An arginine projects from a helix of the target, a carbonic anhydrase from Eubacteriales, with a loop arginine for company. The same helix also displays alanine, leucine, lysine and acidic side chains, and a 63-residue minibinder is modelled against this mixed surface.

Target sequence: MKKFAVTFTLLIMVTFAGCSNNSTAVQSQTVETTVKTSDEALALLKAGNERFYENESRQVNINAERRETLTKGQDPYAVIVGCSDSRVTPTHLFNAGLGELFEIRTAGNVLDDTTLGSIEYGAEHLETPLIVVLGHENCGAVTATYDAVVKKQEVEGHIADIVKRITPSITETNASSVEDAIYQNIKDVEEQIKEDAVIKELIEEGKVKVIGAYYNLNGKVTFLD

Starting binder: NRRFSQDFLDRLFDRPEDALEIAQEALANGEEFSETEKEIIAVALKENSDDEEVEEIIEEIFQ

Predicted complex (target, then binder):
Amino acid sequence: MKKFAVTFTLLIMVTFAGCSNNSTAVQSQTVETTVKTSDEALALLKAGNERFYENESRQVNINAERRETLTKGQDPYAVIVGCSDSRVTPTHLFNAGLGELFEIRTAGNVLDDTTLGSIEYGAEHLETPLIVVLGHENCGAVTATYDAVVKKQEVEGHIADIVKRITPSITETNASSVEDAIYQNIKDVEEQIKEDAVIKELIEEGKVKVIGAYYNLNGKVTFLD
Amino acid sequence: NRRFSQDFLDRLFDRPEDALEIAQEALANGEEFSETEKEIIAVALKENSDDEEVEEIIEEIFQ
Repeated sequence: MKKFAVTFTLLIMVTFAGCSNNSTAVQSQTVETTVKTSDEALALLKAGNERFYENESRQVNINAERRETLTKGQDPYAVIVGCSDSRVTPTHLFNAGLGELFEIRTAGNVLDDTTLGSIEYGAEHLETPLIVVLGHENCGAVTATYDAVVKKQEVEGHIADIVKRITPSITETNASSVEDAIYQNIKDVEEQIKEDAVIKELIEEGKVKVIGAYYNLNGKVTFLD
Repeated sequence: NRRFSQDFLDRLFDRPEDALEIAQEALANGEEFSETEKEIIAVALKENSDDEEVEEIIEEIFQ
């Protein structure tokens, strides 16, 4: 538990908080809620994006005090599997502070063993209750893949690996446009995550939920269920 | 005790069709919410209630 090692302290509940309560001094009593469920996390993402979209972003916690708190560890409430696109930065578009989001970003949201390992770390080791696959309008990697498939063009270098991973979202569904391919890629990435053995177990235990989302470049995130 | 507030959040998501009633009960009981809880509650109310009172209740929660 980030406030206590109590989570553990669990058994050691010996912590005996019971101490004498003479000093109730509780003016310092800002009690922080730990985000425990995917529904709670999703509500926070929606609220933050609403502020961002409406040009009502608030100042977020990035200051020295927050940085000092984070030296003890992190406790994000959502894992964001996003694109590397410079226009699609999760902390900005969700109006989040340091340590609130755990981000994995690749061109076109593509996954491999290391990105799956990062997702497992966020969900299992950090106990983050929500994983969001965040695709976006005019994704360059999906566009390039769509063009390569339609024009039967070969792609050189390691960008070909990205194209290879996105290609099924186009060819297996007969995507009729780049936008269709973008939505299908979000779904396919969600499925890859849901079929990961570690994540699948967490889903079955009710500890994590995986959803898709689409960022319109006007600032609005639409959550896909 | 935070267990009490967590029970409220759990009820809110377990019975979303009753979100407005649940929020009104909490206000009547003088419940105090963290800033994080206030945001969660506001989203839940907006998504699960069509009642025009939602905005007034949200303002009261955030006061």

All structures and binding effects here are computed, with a model scoring each interface, and none is measured. At the start, binder helix 3 lies along the target from Glu40 to Arg51, while helix 1 meets target Lys36, Asp39 and Glu40. Each step edits the template, meaning the best binder so far, and its edits carry forward only if the result is superior.

Q: What does p.Asn29Asp + p.Thr36Pro do?

A: The score is essentially unchanged, so the template stays. Binder position 29, in helix 2, has no lasting target contact either way. In helix 3, Thr36 rests against target Leu44, whereas proline meets target Val31. The pose shifts and binder Glu39 gains contact with target Ala47, for no net advantage.

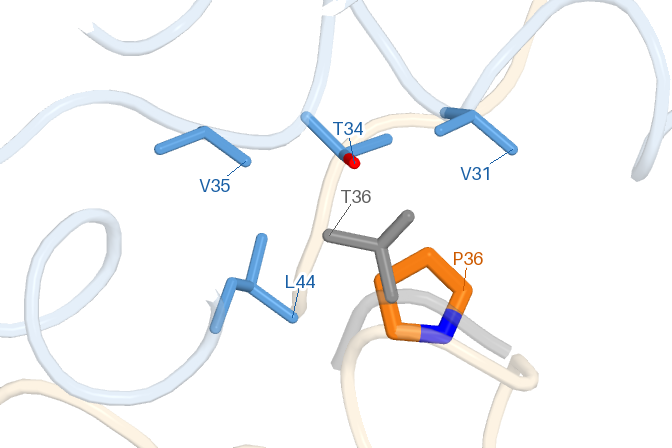
Binder edit p.Thr36Pro, with the old side chain gray, the new one orange, and target Val31, Thr34, Val35 and Leu44 blue. Throughout, dashed lines are the polar contacts of just the one model drawn; the text counts only contacts that most of the models share.

Q: How does p.Leu9Val + p.Phe13Leu + p.Glu39Gly fare?

A: It is strongly disfavored by the calculation, which cannot place the binder reliably. In the template's helix 1, Leu9 grazes target Glu40 and Phe13 lies against target Asp39 and Glu40. Binder Glu39 forms salt bridges with target Arg51 and Arg58. Glycine removes that charge and the other edits shrink hydrophobic side chains, so any of them could be responsible.

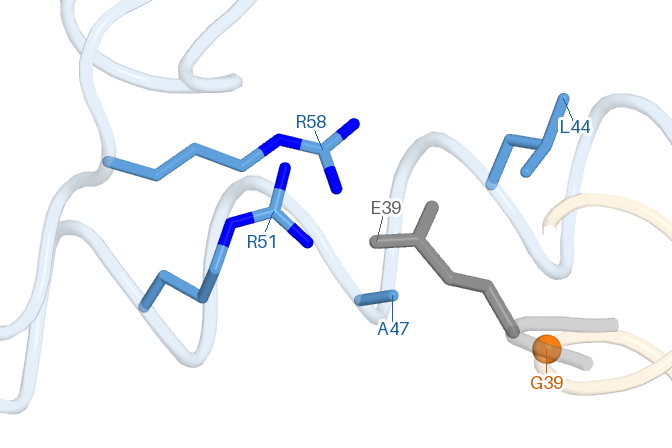
Binder p.Glu39Gly, overlaid on the template's pose, with target Leu44, Ala47, Arg51 and Arg58.

Q: What follows from p.Gln6Glu + p.Glu52Pro?

A: The model finds binding about equally likely. Binder Gln6, in helix 1, contacts target Lys36 and hydrogen-bonds to target Glu40, while glutamate only brushes the lysine. Binder loop position 52 stays off the interface. The hydrogen bond therefore seems dispensable.

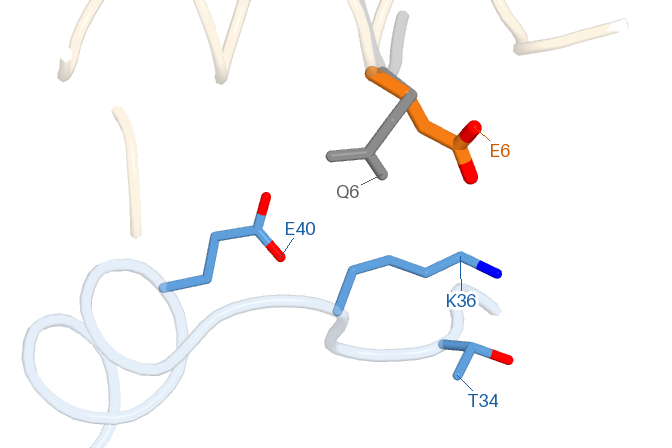
Binder p.Gln6Glu beside target Thr34, Lys36 and Glu40.

Q: What about p.Glu37Gln + p.Glu39Asp + p.Lys46Arg?

A: This set is predicted to improve binding and becomes the template. All three edits lie in helix 3. The shorter Asp39 keeps the salt bridges to target Arg51 and Arg58, Gln37 loses glutamate's hydrogen bond to target Thr33, and Arg46 just reaches target Glu50. As the pose shifts, binder Thr36 settles against target Thr33. A shorter acid may suit the arginines, but no edit is tested alone.

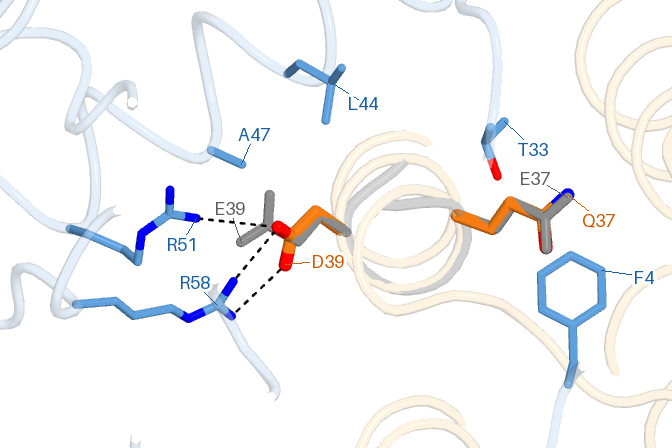
Binder p.Glu39Asp + p.Glu37Gln with target Thr33, Arg51 and Arg58, the old binder overlaid on the new pose.

Q: How does p.Glu35Pro + p.Val43Ile compare?

A: It is inferior by the score. In binder helix 3, proline loses Glu35's faint contact with target Gln27, while isoleucine covers target Ala43, Lys46 and Ala47 just as valine does. The shifted pose even adds a salt bridge from binder Arg46 to target Glu50, so the contacts do not readily explain the decline.

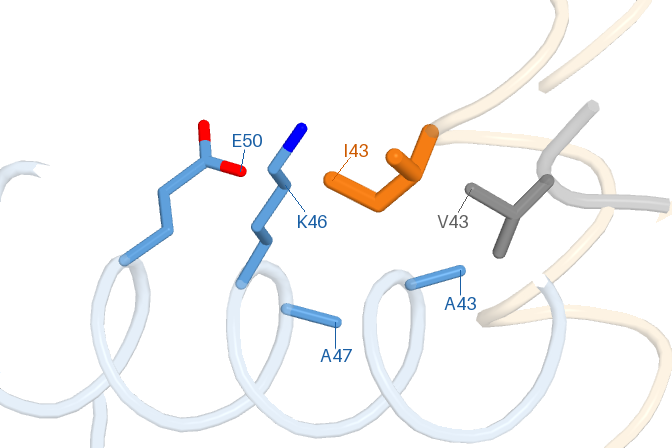
Binder p.Val43Ile facing target Ala43, Lys46, Ala47 and Glu50.

Q: What happens with p.Phe13Arg + p.Glu32Met?

A: The design is far less likely to bind, by the model. It adopts a different pose, and the ring contact with target Asp39 and Glu40 is gone. Binder Arg13 pairs with target Glu40 but also presses against the like-charged target Lys36. Binder loop position 32 has no steady contact either way, making arginine the likelier cause. A new salt bridge need not repay lost packing.

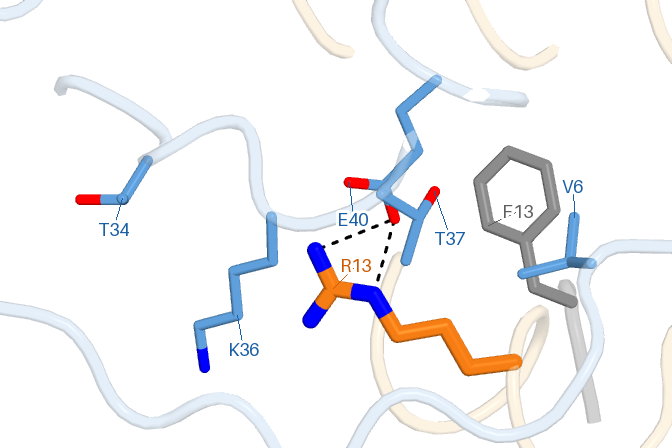
Binder p.Phe13Arg with target Lys36, Thr37 and Glu40, the old binder overlaid on the new pose.

Q: What is the effect of p.Ser5Phe + p.Ile40Tyr?

A: The pair is predicted to impair binding severely, and no dependable pose emerges. Binder Ser5 lies off the interface in helix 1, but Ile40, in helix 3, nestles against target Glu40, Ala43 and Leu44. A tyrosine ring may be too large for that space.

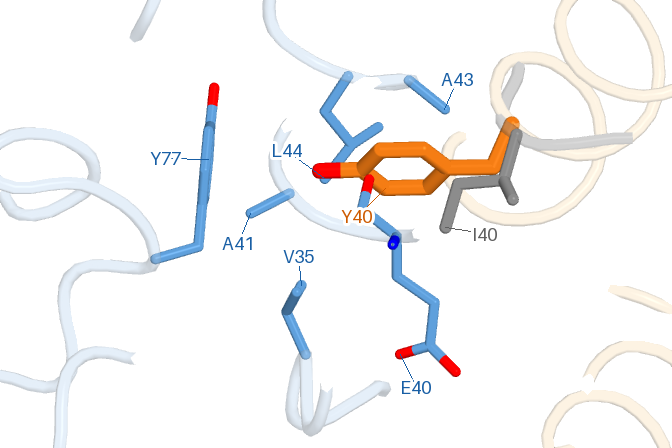
Binder p.Ile40Tyr, overlaid on the template's pose, with target Glu40, Ala43 and Leu44.

Q: Where does p.Ser34His + p.Glu35Leu lead?

A: The calculation heavily disfavors it and leaves the binder's placement uncertain. In the template, loop residue Ser34 hydrogen-bonds to target Thr33, and Glu35 skims target Gln27. Histidine may fail to reproduce the small hydroxyl's bond, although this step alone cannot separate the edits.

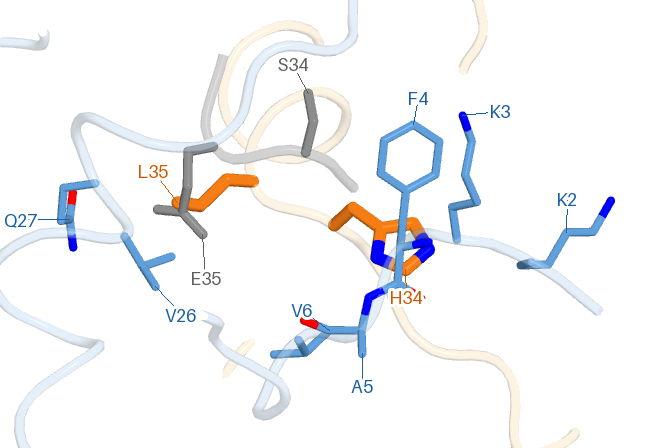
Binder p.Ser34His + p.Glu35Leu, overlaid on the template's pose, with target Phe4, Val26 and Gln27.

Q: What does p.Asp39Asn + p.Gln63Ala do?

A: It is far inferior by the score, with no trustworthy pose. Gln63, at the binder's end, has no regular partner, whereas binder Asp39 engages target Arg51 and Arg58. Asparagine is similar in size but neutral, which suggests that the negative charge itself matters.

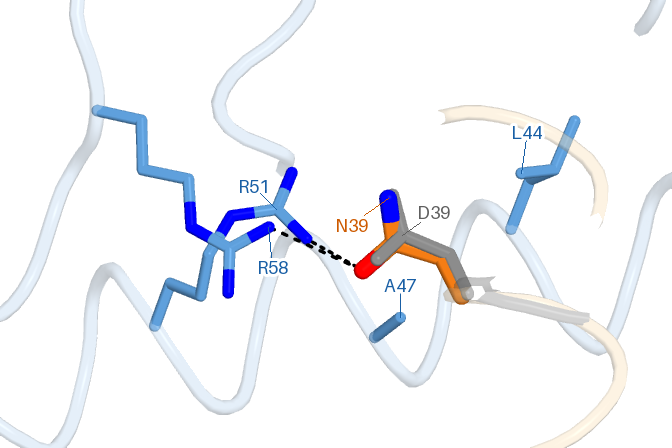
Binder p.Asp39Asn near target Leu44, Ala47, Arg51 and Arg58.

Q: How does p.Lys38Phe + p.Ile40Trp fare?

A: Binding becomes much less likely, by the model, which finds no convincing arrangement. Binder Lys38, in helix 3, does not engage the target. Tryptophan plausibly overfills the spot that binder Ile40 occupies against target Glu40, Ala43 and Leu44, though the added phenylalanine could contribute.

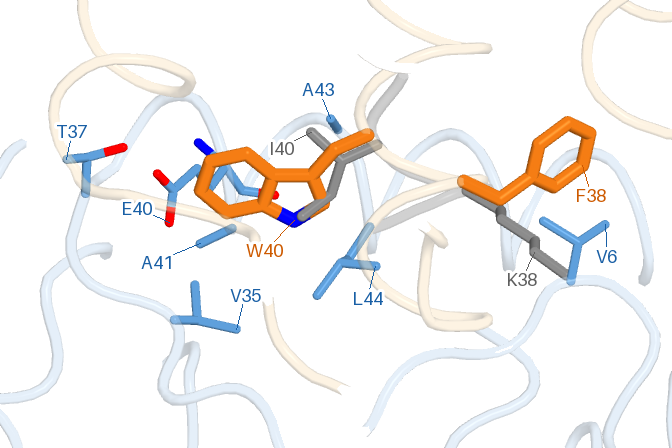
Binder p.Ile40Trp + p.Lys38Phe, overlaid on the template's pose, with target Glu40, Ala43 and Leu44.

Q: And p.Ile40Leu + p.Glu60Ile?

A: These edits are predicted to impair binding greatly, and the complex cannot be modelled with confidence. Binder Glu60, in helix 4, is outside the interface. Leucine matches isoleucine in size but branches differently, so the patch at target Ala43 and Leu44 may select for shape as well as bulk. An effect from helix 4 remains possible.

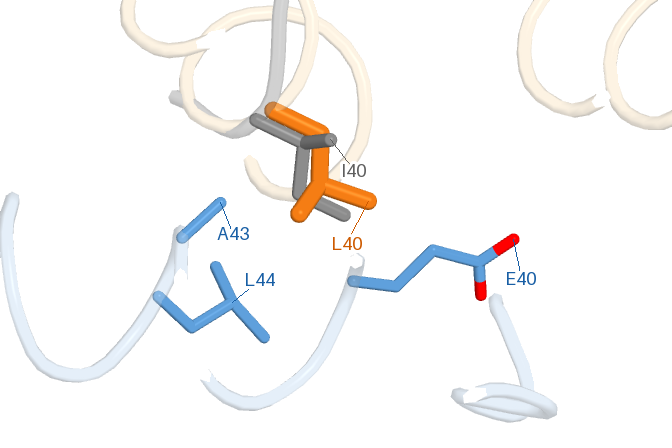
Binder p.Ile40Leu, overlaid on the template's pose, with target Glu40, Ala43 and Leu44.

Q: What comes of p.Phe13Tyr + p.Gln37Tyr?

A: The variant is sharply disfavored by the calculation and lacks a reliable pose. One edit adds a hydroxyl to the ring lying on target Asp39 and Glu40. The other puts a bulky ring where glutamine only grazes target Thr33. Either could disturb the fit.

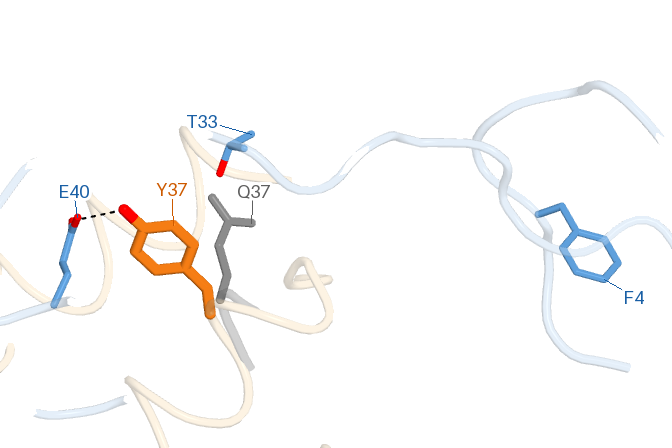
Binder p.Gln37Tyr with target Phe4, Thr33 and Glu40.

Q: How does p.Gln6Glu + p.Glu32Gln compare?

A: It is about level with the template by the score. The pose shifts, and binder position 6 gives up its contacts with target Lys36 and Glu40, while binder position 32 remains uninvolved. Again, glutamine's hydrogen bond appears to count for little.

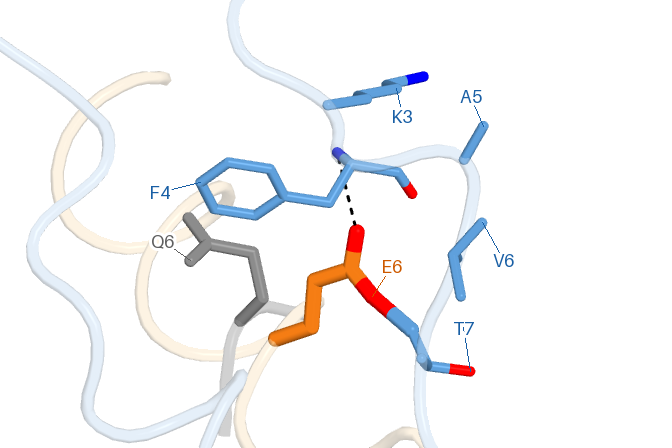
Binder p.Gln6Glu with target Lys3 through Thr7, the old binder overlaid on the new pose.

Q: What happens with p.Ser5Ala + p.Glu35Leu?

A: The calculation favors this pair, and both edits enter the template. Binder position 5 still has no steady partner. Where Glu35 hardly reaches target Gln27, leucine lies against target Gln29 and Arg58 in a shifted pose. Such polar side chains have carbon stems that leucine can cover, a plausible source of the gain. The result also points to p.Ser34His as the trouble in the earlier pairing.

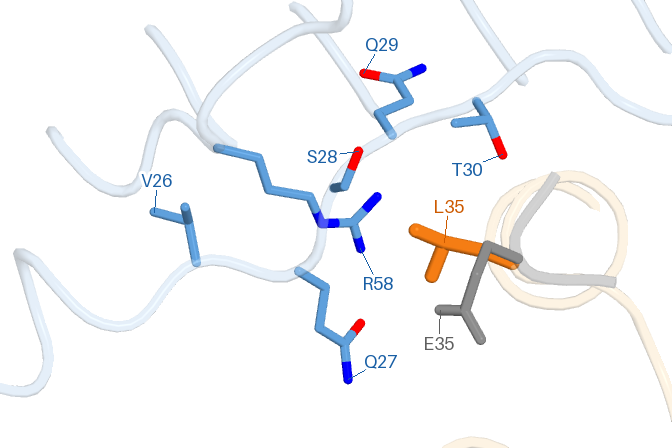
Binder p.Glu35Leu among target Gln27, Gln29, Thr30 and Arg58.

Q: What about p.Phe13Met + p.Leu35Lys + p.Asp39Asn?

A: By the model, this design is far less likely to bind, and its position is unresolved. The binder loses its ring against target Asp39 and Glu40, along with the acid that pairs with target Arg51 and Arg58. Lysine also brings a positive charge to where leucine meets that Arg58. All three changes could be costly.

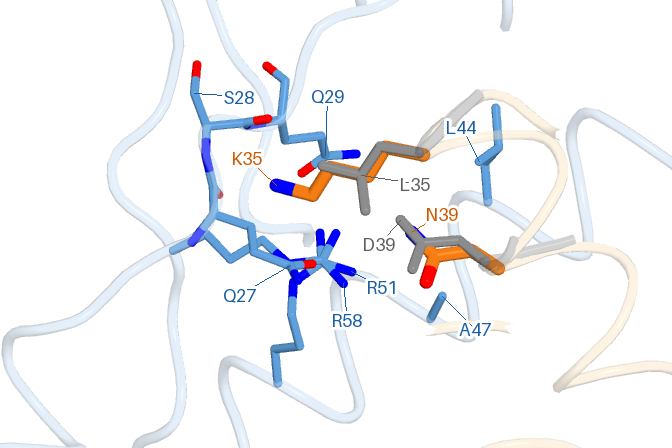
Binder p.Asp39Asn + p.Leu35Lys, overlaid on the template's pose, with target Gln29, Arg51 and Arg58.

Q: What is the effect of p.Leu9Ile + p.Thr36Pro?

A: The result is superior by the score and becomes the template. Binder Ile9 sits against target Glu40, which leucine only brushes. Pro36 exchanges threonine's contact with target Leu44 and hydrogen bond to the target Thr30 backbone for nonpolar contact with target Val31. Proline is often tolerated near the start of a helix, as here. Its earlier appearance brings no gain, hinting at a role for Ile9, but the template has since changed, so credit remains shared.

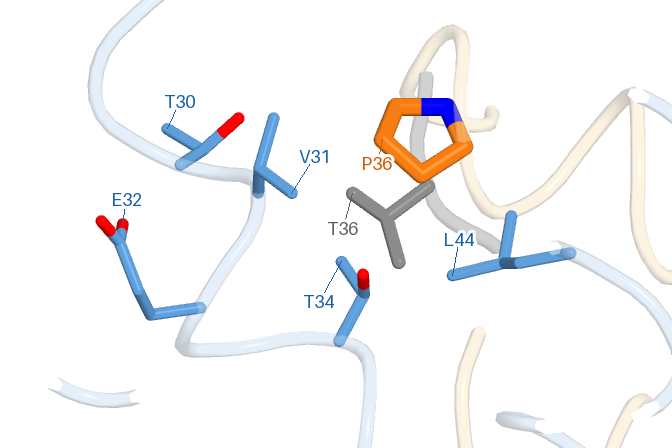
Binder p.Thr36Pro beside target Thr30, Val31 and Leu44.

Q: How does p.Asp10Lys + p.Leu35Gln + p.Glu59Arg fare?

A: It is predicted to impair binding, and the template stays. In binder helix 1, Lys10 removes a like-charge approach to target Glu40 but gains no contact. Binder position 59, in helix 4, remains off the interface. Gln35 still meets target Arg58, perhaps less favorably than nonpolar leucine, but the contacts leave the cause open.

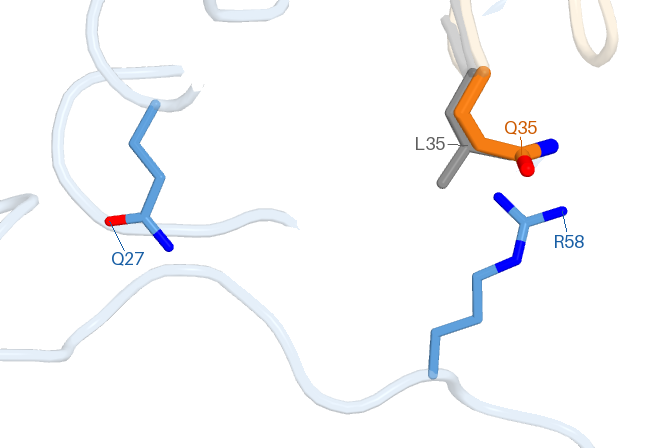
Binder p.Leu35Gln with target Gln27 and Arg58.

The best design overall carries p.Ser5Ala + p.Leu9Ile + p.Glu35Leu + p.Thr36Pro + p.Glu37Gln + p.Glu39Asp + p.Lys46Arg. It is far superior to the start by the score, and its interface is predicted with confidence.

Final binder: NRRFAQDFIDRLFDRPEDALEIAQEALANGEEFSLPQKDIIAVALRENSDDEEVEEIIEEIFQ

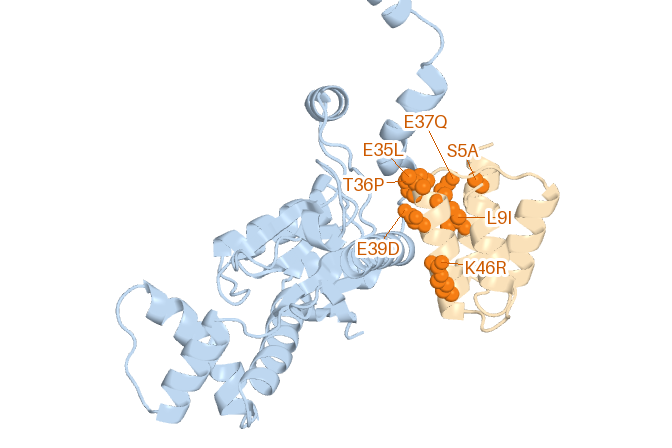
The final complex, with the target pale blue, the binder pale orange, and side chains that differ from the start as orange spheres.

Against this target, the predictions favor an interface carried by binder helix 3. They favor an acid at position 39, aspartate in the best design, facing target Arg51 and Arg58, and isoleucine at position 40 against target Glu40, Ala43 and Leu44. Nonpolar Leu35 and Pro36 on the binder meet target Arg58 and Val31, respectively. Compact binder Val43 covers target Ala43 and Ala47, while binder Glu47, never edited, pairs with target Lys46. From helix 1, Phe13 and Ile9 supply hydrophobic packing against target Glu40, whereas position 6 accepts either glutamine or glutamate.

The predictions disfavor binders that neutralize position 39, put leucine or a large ring at 40, replace Phe13, trade Ser34 for histidine, or carry lysine, glutamine or proline at 35. Because every step combines edits, these preferences are inferences. Together they favor keeping a negative charge by the target's arginines, with closely fitting nonpolar side chains around it.